Scientist: The target is a DUF4399 domain-containing protein from an Acidobacteriota bacterium.

Target sequence: MAGLVLVPALAVFGCGGGGGGMEAEPEMADEPMEEEAPAPTGPPRVFFVAPLDGDQISSDHDVEVEFGAENYMISAIPEGFDPEADEPRADMGHYHLGVDTGCLPAGEIIPEGQGWVHFGDGSNVFTLQVEPAAYELTVQIGDDLHRTQEGLCETISIEVADGI

Starting minibinder: QPPRRIIFIFPVGGGRLSVAIVYNSDGEVRVRVEYDDDDDDDDYDYTYHVDDNDSVVVRVTVAGMSFVFSLRLR

Predicted starting complex, target first:
């Protein structure tokens, strides 16, 4: 480093108190850059890209479903994962669809039954064919043990109808 | 009201997996799983049962992956 290294000035005056100083200490307090891990930025969320809340869909058409997530890692359950021995990965999970079932509280295990579908392969796109009716559809994220987390759920209402 | 018929359809392993769960008027549950691929080297298996919460649970293994589907009967 060039002559600025003698920022002795800095070292000398201020520095006892540090003016113009050196790099020093600040990097621990003033350097958020090394704290810039590949963590999500902002609140995590999950949502339906399609259908949307309130959509009315003709019974002549399939219901095309797509999930989306922000600030959260969607990842398939690891091959060979042992739910009795392995720990779920932090801040990673996969989608679950609930048909006529609402969001589960945080910390619960999403059951294999009761209207839940598990997309443990990381899938987020599929098609439903259903009878004409009103449906509540829920998307919820669970980790490798299917455990829910605060804020990672959305429920929508749709109608599938004849003659539209 | 719970649907009396639901079919889940999604691409997997280069094919199309279809899982149909039907609750008919005589109270019988029928499950049909189809995997449609032009390649004959794909294996798939499924089982199903009705659990203690009146849900049909279908387990499918296809293309080396496992899936779980369910439908509440009520």
């Amino acid at each position: 480093m060039a002559g600025l290294v003698l920022v002795p000035a800095l070292a000398v005056f201020g520095c006892g108190g540090g003016g113009g100083g050196m790099e020093a200490e600040p990097e621990m307090a003033d350097e958020p850059m090394e704290e810039e891990a590949p963590a999500p930025t902002g609140p995590p969320r999950v949502f339906f890209v399609a259908p949307l809340d309130g959509d009315q869909i003709s019974s002549d058409h399939d219901v095309e479903v797509e999930f989306g997530a922000e600030n959260y890692m969607i990842s398939a359950i690891p091959e060979g994962f042992d739910p009795e021995a392995d720990e779920p990965r932090a801040d990673m999970g996969h989608y679950h669809l609930g048909v006529d079932t609402g969001c589960l509280p945080a910390g619960e295990i999403i059951p294999e039954g009761q209207g839940w579908v598990h997309f443990g392969d990381g899938s987020n796109v599929f098609t439903l064919q259903v009878e004409p009716a009103a449906y509540e559809l829920t998307v919820q994220i669970g980790d490798d043990l299917h455990r829910t987390q605060e804020g990672l759920c959305e429920t929508i209402s749709i109608e599938v109808a004849d003659g539209i | 009201q719970p649907p009396r018929r639901i079919i889940f359809i999604f691409p997997v392993g280069g094919g199309r997996l279809s899982v149909a769960i039907v609750y008919n008027s005589d109270g019988e549950v029928r499950v049909r799983v189809e995997y449609d691929d032009d390649d004959d080297d794909d294996d798939y298996d499924y089982t199903y049962h009705v659990d203690d919460n009146d849900s049909v649970v279908v387990r499918v293994t296809v293309a080396g992956m496992s899936f779980v589907f369910s439908l509440r009967l009520r």

Colleague: Every structure and outcome here is computed rather than measured.

Scientist: Does p.Phe10Ile, in the binder's first strand, bring about stronger binding than the starting design has?

Colleague: Yes, stronger binding is predicted. Both side chains rest against the target's Phe126. With isoleucine, the binder's Ser66 gains a backbone hydrogen bond to target Gly120, and its Phe67 and Val68 meet target Phe119 and His118, though contacts from binder Arg5, Ile6 and Ile9 drop away. A compact, branched hydrophobe may let the binder's sixth strand settle closer. This design becomes the parent sequence.

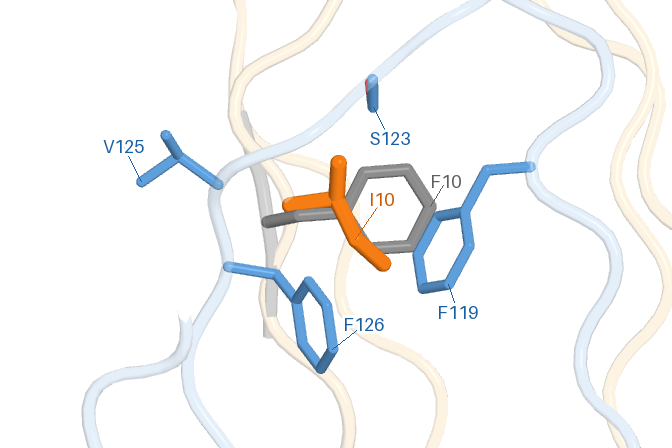
Close-up of p.Phe10Ile by target Phe119, Ser123, Val125 and Phe126, with the old side chain gray, the new one orange and target residues blue. Dashes in these pictures mark polar contacts in a single prediction; the text goes by what most predictions agree on, which may be fewer bonds.

Scientist: Say we engineer p.Phe69Trp into the sixth strand. Gain, loss, or no real change in binding?

Colleague: A large predicted loss. Either ring lies against the target's Val117, but with tryptophan the binder's Asn53, Ser55 and Val57 lose hold of the target loop from Glu112 to Gln114. A new salt bridge from binder Arg5 to target Glu131 doesn't compensate. I infer that the larger ring fits poorly and shifts its neighbours.

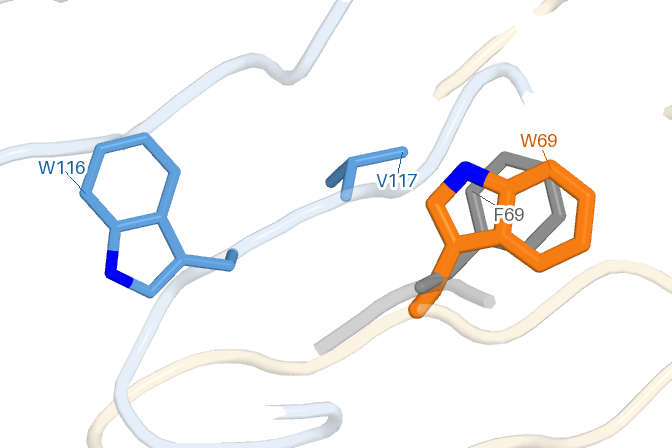
Close-up of p.Phe69Trp with target Trp116 and Val117.

Scientist: Rate p.Arg4Met, early in the first strand, as a modification to binding.

Colleague: Harmful, the prediction says. Arginine and methionine both only graze the target's Glu131. The binder's Ile9 and Ile10 pick up contacts, while its Ser66 loses the backbone bond to target Gly120. Removing a positive charge near an acidic patch could matter, but the direct contacts explain little.

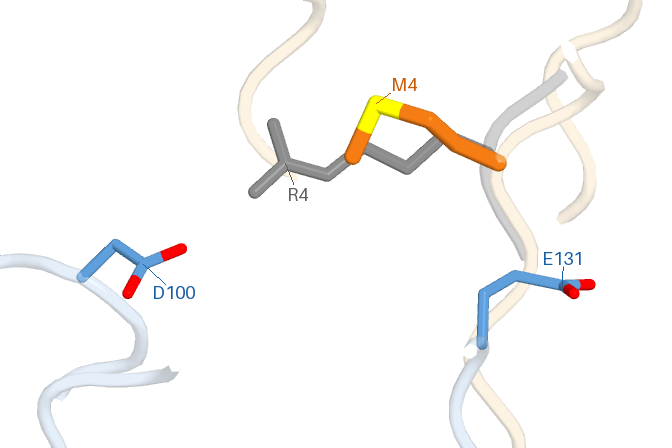
Close-up of p.Arg4Met with target Asp100 and Glu131.

Scientist: Does p.Val12Ala, further along that strand, improve on the parent sequence?

Colleague: No, predicted binding stays about level. Valine only brushes the target's Asp121, and alanine does the same. The extra methyl groups of valine seem to bury little against the target, so trimming them costs little.

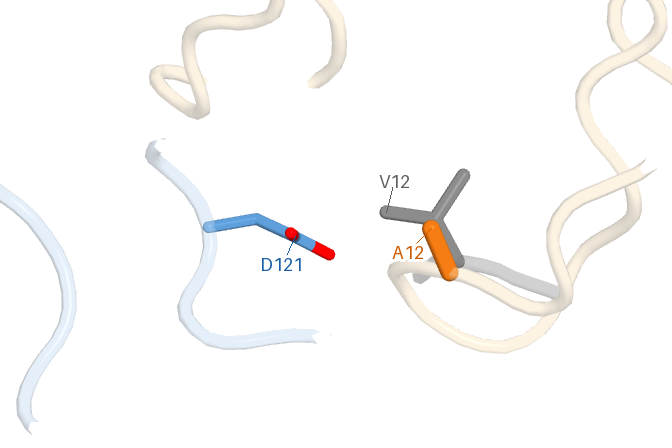
Close-up of p.Val12Ala with target Asp121.

Scientist: Say we put p.Arg5Lys into the first strand. Gain, loss, or no real change?

Colleague: No real change is expected. In the parent sequence, arginine skims the target's Gln129, Val130 and Glu131, whereas lysine settles against Glu131. Both offer a long, positive side chain beside an acid, which may make them interchangeable here. Arginine stays.

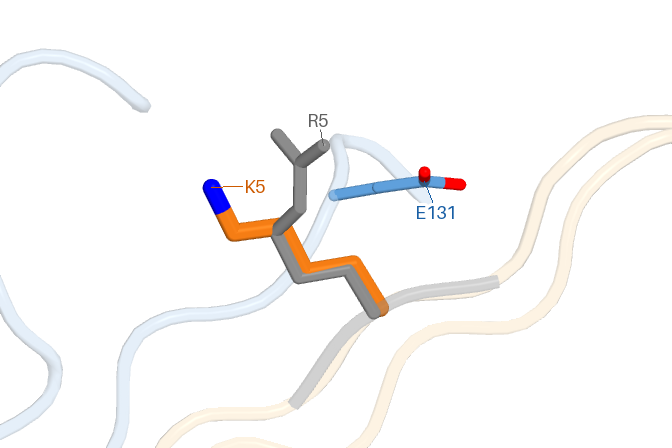
Close-up of p.Arg5Lys with target Glu131.

Scientist: How would you rate p.Pro3Val, in the binder's N-terminal loop?

Colleague: Neutral, according to the model. Proline and valine each make only glancing contact with the target's Glu131. The binder's Arg5 now forms a salt bridge with that glutamate, without any evident benefit. Exposed ion pairs often add little, because water competes for both charges.

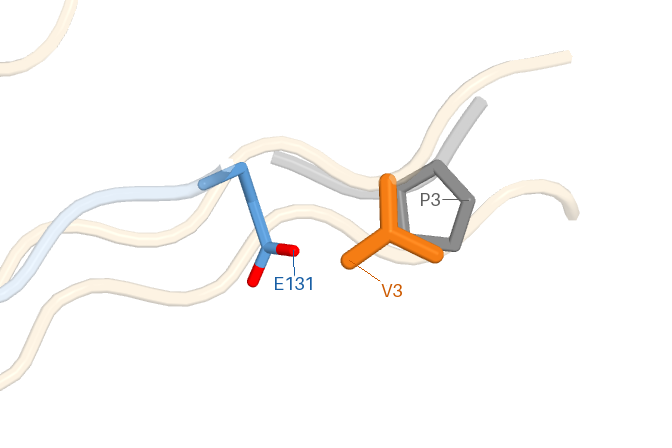
Close-up of p.Pro3Val with target Glu131.

Scientist: Does p.Ile10Gln give stronger binding than the parent sequence?

Colleague: No, binding is predicted to weaken. Glutamine keeps isoleucine's contact with the target's Phe126, adds one with Phe119 and hydrogen bonds to Ser123. However, binder Ser66 loses its backbone bond to target Gly120, and binder Phe67 leaves target Phe119. A polar amide is probably a poor partner for these aromatic rings, even when it finds a hydrogen bond.

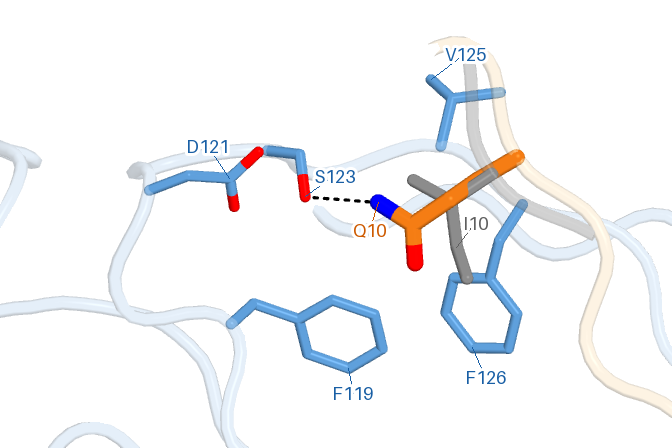
Close-up of p.Ile10Gln with target Phe119, Asp121, Ser123, Val125 and Phe126.

Scientist: Suppose we introduce p.Val12Lys. Gain, loss, or no real change?

Colleague: No real change in the computed binding. Where valine hardly reaches the target's Asp121, lysine lies against it and forms a salt bridge. Yet valine, alanine and lysine all fare alike, which suggests that this position is peripheral to the interface.

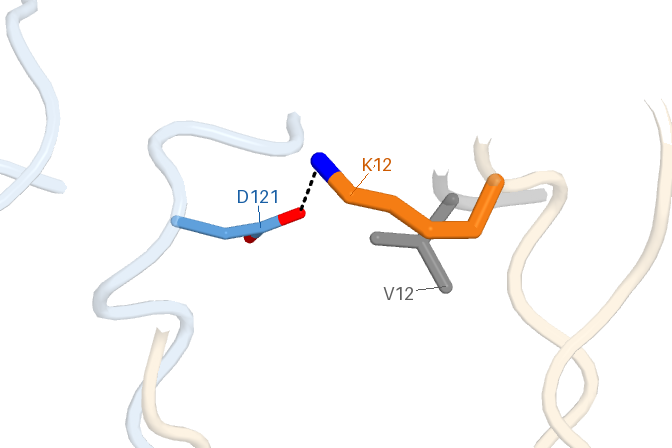
Close-up of p.Val12Lys with target Asp121.

Scientist: Rate p.Phe69Tyr for me.

Colleague: Very harmful, by prediction. Tyrosine still meets the target's Val117, but the binder's Ile10, Ser66 and Phe67 lose their contacts with target Phe126, Gly120 and Phe119, respectively. Gains at binder Arg5 and Ile6 don't make up for that. Tyrosine and tryptophan both add bulk and a polar group, so the site seems to want a ring that is wholly nonpolar and no bigger than phenylalanine's.

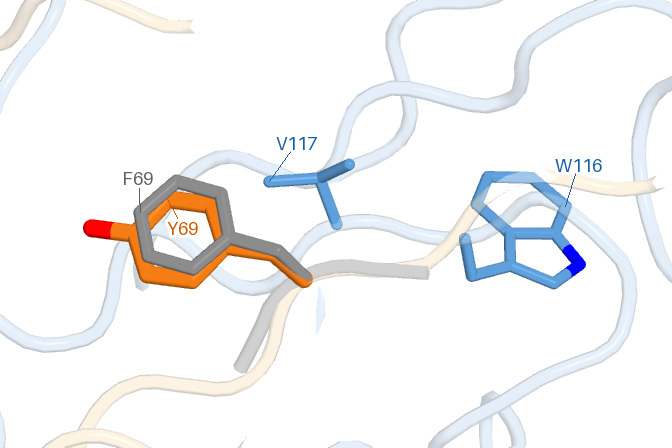
Close-up of p.Phe69Tyr with target Trp116 and Val117.

Scientist: Does p.Phe8Gly, in the middle of the first strand, strengthen binding?

Colleague: No, the model has it weakening. Phenylalanine leans on the target's Val117 and Leu128, while glycine scarcely reaches Phe126 and Thr127. The binder's Ile6, Ile9 and Ile10 find new contacts, though Ile6 leaves target Val130 and binder Phe67 leaves target Phe119. Having no side chain probably leaves a hydrophobic gap, and glycine's flexibility tends to destabilize strands.

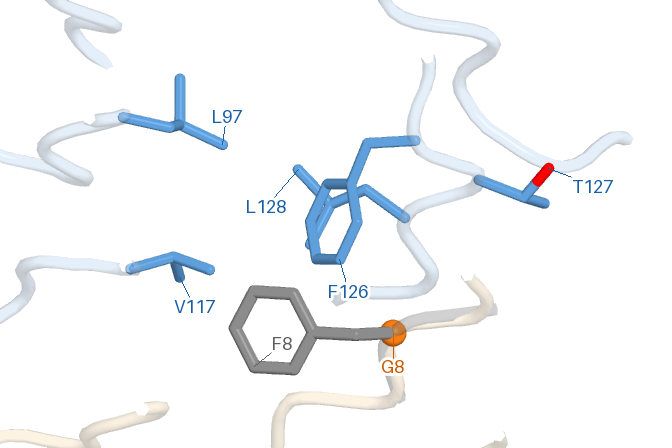
Close-up of p.Phe8Gly with target Leu97, Val117, Phe126, Thr127 and Leu128.

Scientist: Say we make p.Ile10Ser. Gain, loss, or no real change?

Colleague: A loss, and the model makes it a large one. Serine all but loses the contact that isoleucine has with the target's Phe126. As with glutamine, binder Ser66 and Phe67 let go of target Gly120 and Phe119, although binder Arg5 and Ile6 gain contacts. Serine is small as well as polar, so it presumably covers this aromatic patch even less well than glutamine.

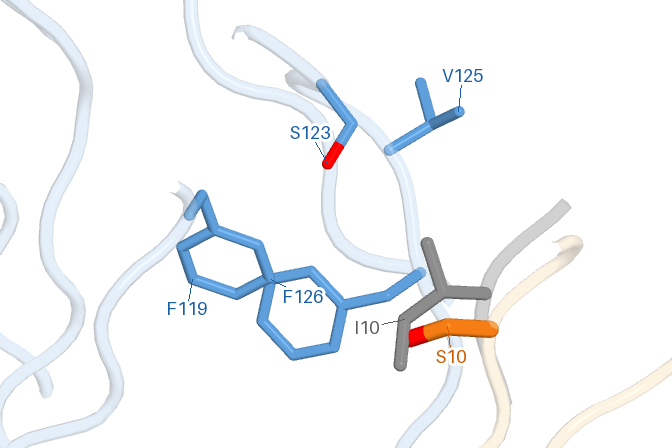
Close-up of p.Ile10Ser with target Phe119, Ser123, Val125 and Phe126.

Scientist: What rating does p.Arg4Ile get?

Colleague: Harmful, in the prediction. Arginine's faint touch on the target's Glu131 gives way to no lasting contact at all. Isoleucine and methionine both remove the charge and both do worse, which fits a longer-range attraction between arginine and the acidic target. The contacts alone can't establish that.

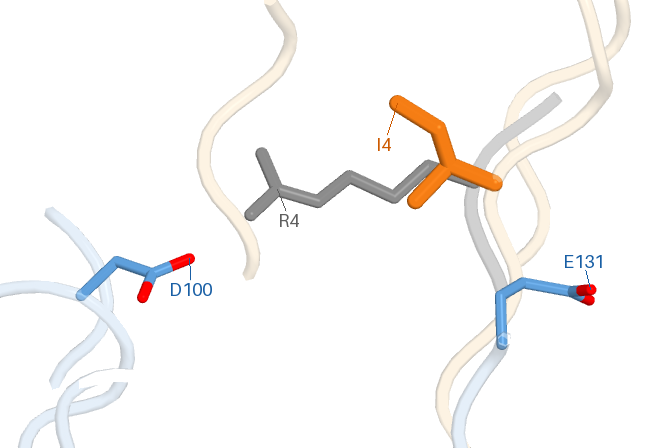
Close-up of p.Arg4Ile with target Asp100 and Glu131.

Scientist: Does p.Phe8Val bind more strongly than the parent sequence?

Colleague: Yes, stronger binding is expected. Valine gives up phenylalanine's contacts with the target's Val117 and Leu128 and sits against Phe126 instead. Binder Ile6 takes over Leu128, binder Ile10 reaches target Phe119 as binder Phe67 leaves it, and binder Arg59 draws up against target Glu112. Since glycine does worse than phenylalanine and valine does better, I infer that a modest, strand-favoring hydrophobe fills the space without crowding it. This is now the parent sequence, with Ile10 retained.

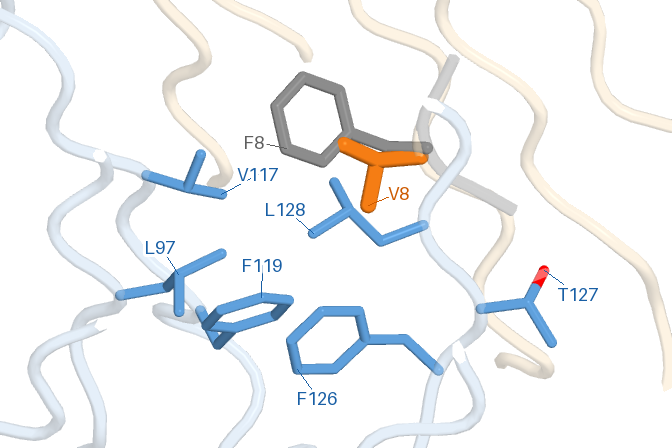
Close-up of p.Phe8Val with target Leu97, Val117, Phe119, Phe126, Thr127 and Leu128.

Scientist: Say we engineer p.Leu71Arg into the sixth strand. Gain, loss, or no real change?

Colleague: A predicted loss. Leucine has no consistent contact with the target, whereas arginine forms a salt bridge with its Glu131. Binder Ser70 gains a hydrogen bond to the backbone of target Gly113, and binder Arg59 loses its close fit against target Glu112. Leucine may support the binder's own fold, or a charge may sit badly near target Val99, but the contacts don't settle it.

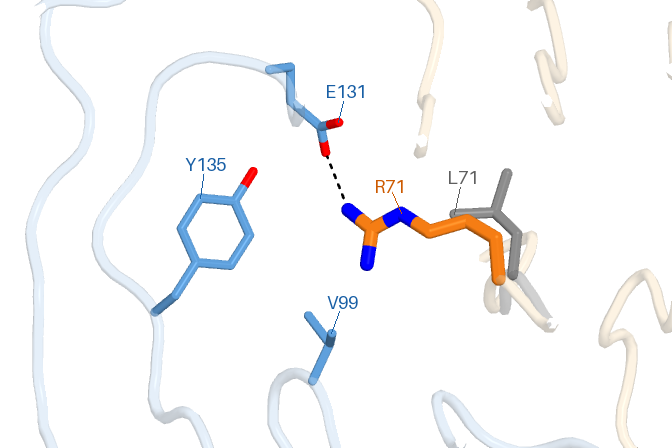
Close-up of p.Leu71Arg with target Val99, Glu131 and Tyr135.

Scientist: Rate p.Met65Arg, toward the other end of that strand.

Colleague: Harmful, as modelled. Methionine rests on the target's Asp121. Arginine keeps that contact, reaches the target's Ala76 and hydrogen bonds to the backbone of Ile77, while binder Arg59 again slips from its close fit with target Glu112. The added contacts don't explain the decline. Possibly they fail to repay the cost of pulling a charged group partly out of water.

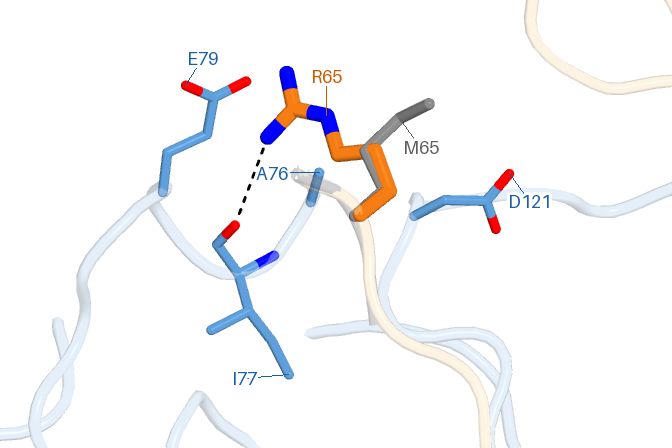
Close-up of p.Met65Arg with target Ala76, Ile77, Glu79 and Asp121.

Scientist: Does p.Ile9Val, back in the first strand, bring about stronger binding?

Colleague: No, predicted binding about matches the parent sequence. Both residues hydrogen bond to the target's Thr127, backbone to backbone. That pairing doesn't involve the side chain, and valine suits a strand as well as isoleucine does, so the missing carbon seems unimportant.

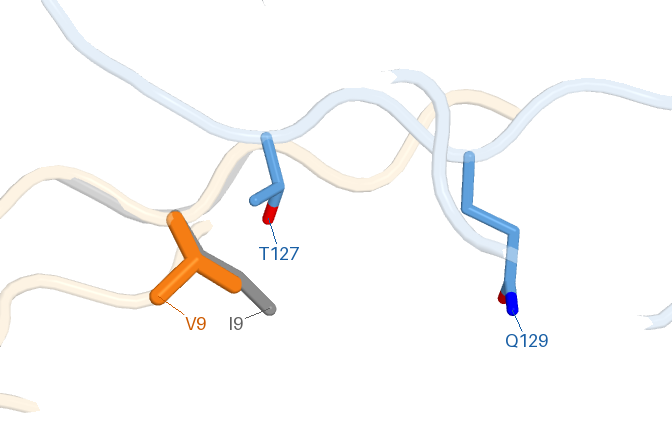
Close-up of p.Ile9Val with target Thr127 and Gln129.

Scientist: And if we introduce p.Ile7Arg in the same strand? Gain, loss, or no real change?

Colleague: No real change is predicted. Like isoleucine, arginine pairs with the backbone of the target's Gln129 and lies alongside that residue, and binder Ile9 adds a contact with target Thr127. Strand side chains alternate between faces, so this one points away from the hydrophobic side used by binder Ile6, Val8 and Ile10. That probably explains why a charge is tolerated.

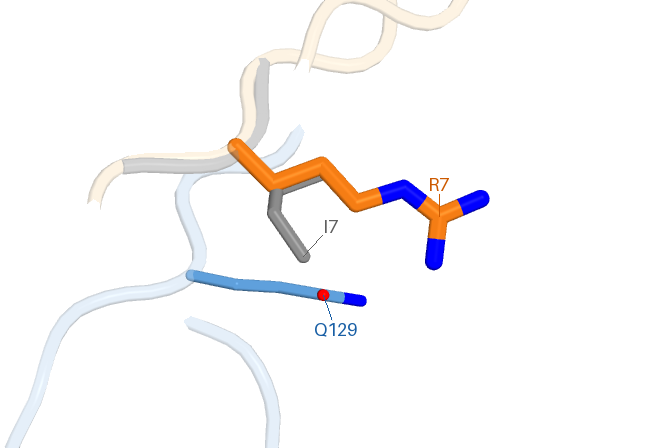
Close-up of p.Ile7Arg with target Gln129.

Scientist: Rate p.Ser66Arg, in the sixth strand.

Colleague: Neutral, by the computed outcome. Arginine preserves serine's backbone bond with the target's Gly120, and it also lies against target Phe81 and hydrogen bonds to its backbone. Those extra contacts may be worth no more than it costs to immobilize a long side chain. Serine stays.

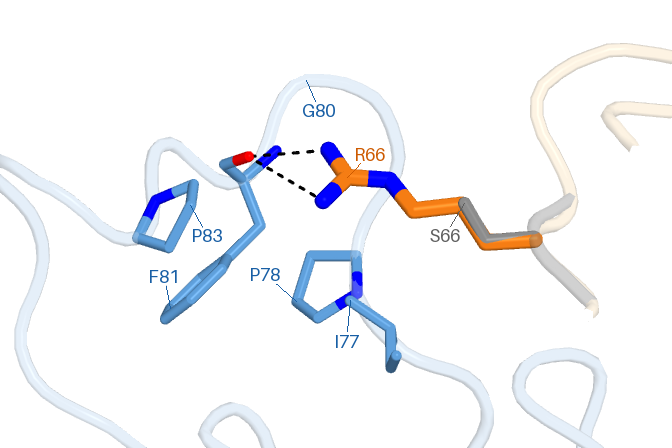
Close-up of p.Ser66Arg with target Ile77, Pro78, Gly80, Phe81 and Pro83.

Scientist: Which design comes out best overall?

Colleague: The one carrying p.Phe8Val/p.Phe10Ile. It is predicted to bind far better than the starting design, with a confidently modelled interface.

Final sequence: QPPRRIIVIIPVGGGRLSVAIVYNSDGEVRVRVEYDDDDDDDDYDYTYHVDDNDSVVVRVTVAGMSFVFSLRLR

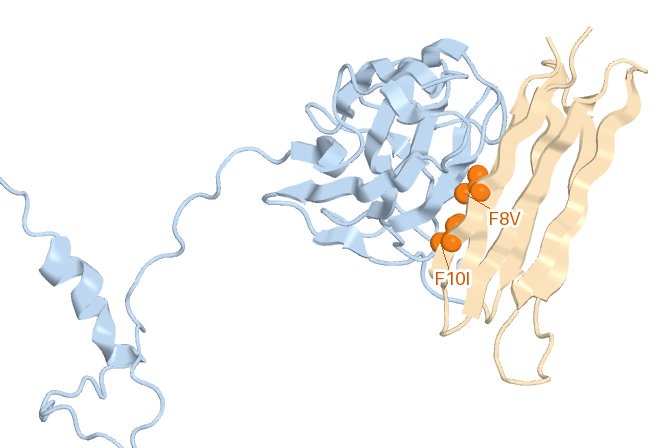
The whole final complex, with the target pale blue, the binder pale orange and the side chains that differ from the start shown as orange spheres.

Scientist: So what does this target want from a binder?

Colleague: The predictions favor pairing with two of its strands. Binder Ile7 and Ile9 bond through their backbones to target Gln129 and Thr127, while binder Ser66, Val68 and Ser70 do so to target Gly120, His118 and Trp116. Binder Asn53, Ser55, Val57, Arg59 and Arg72 hold the target loop from Glu112 to Gln114, though no round varies them.

Between the paired strands, the predictions favor hydrophobic side chains of the right size: valine at binder position 8 against target Phe126, isoleucine at 10 against target Phe119 and Phe126, and phenylalanine at 69 against target Val117. They also prefer keeping the binder's Arg4, Met65 and Leu71, while positions 3, 5, 7, 9, 12 and 66 tolerate the changes tried.

They disfavor phenylalanine at 8 or 10, glycine at 8, polar residues at 10, uncharged hydrophobes at 4, arginine at 65 or 71, and especially tyrosine or tryptophan at 69. New salt bridges around the rim bring no predicted gain in these rounds, so the fit of the hydrophobic side chains comes first.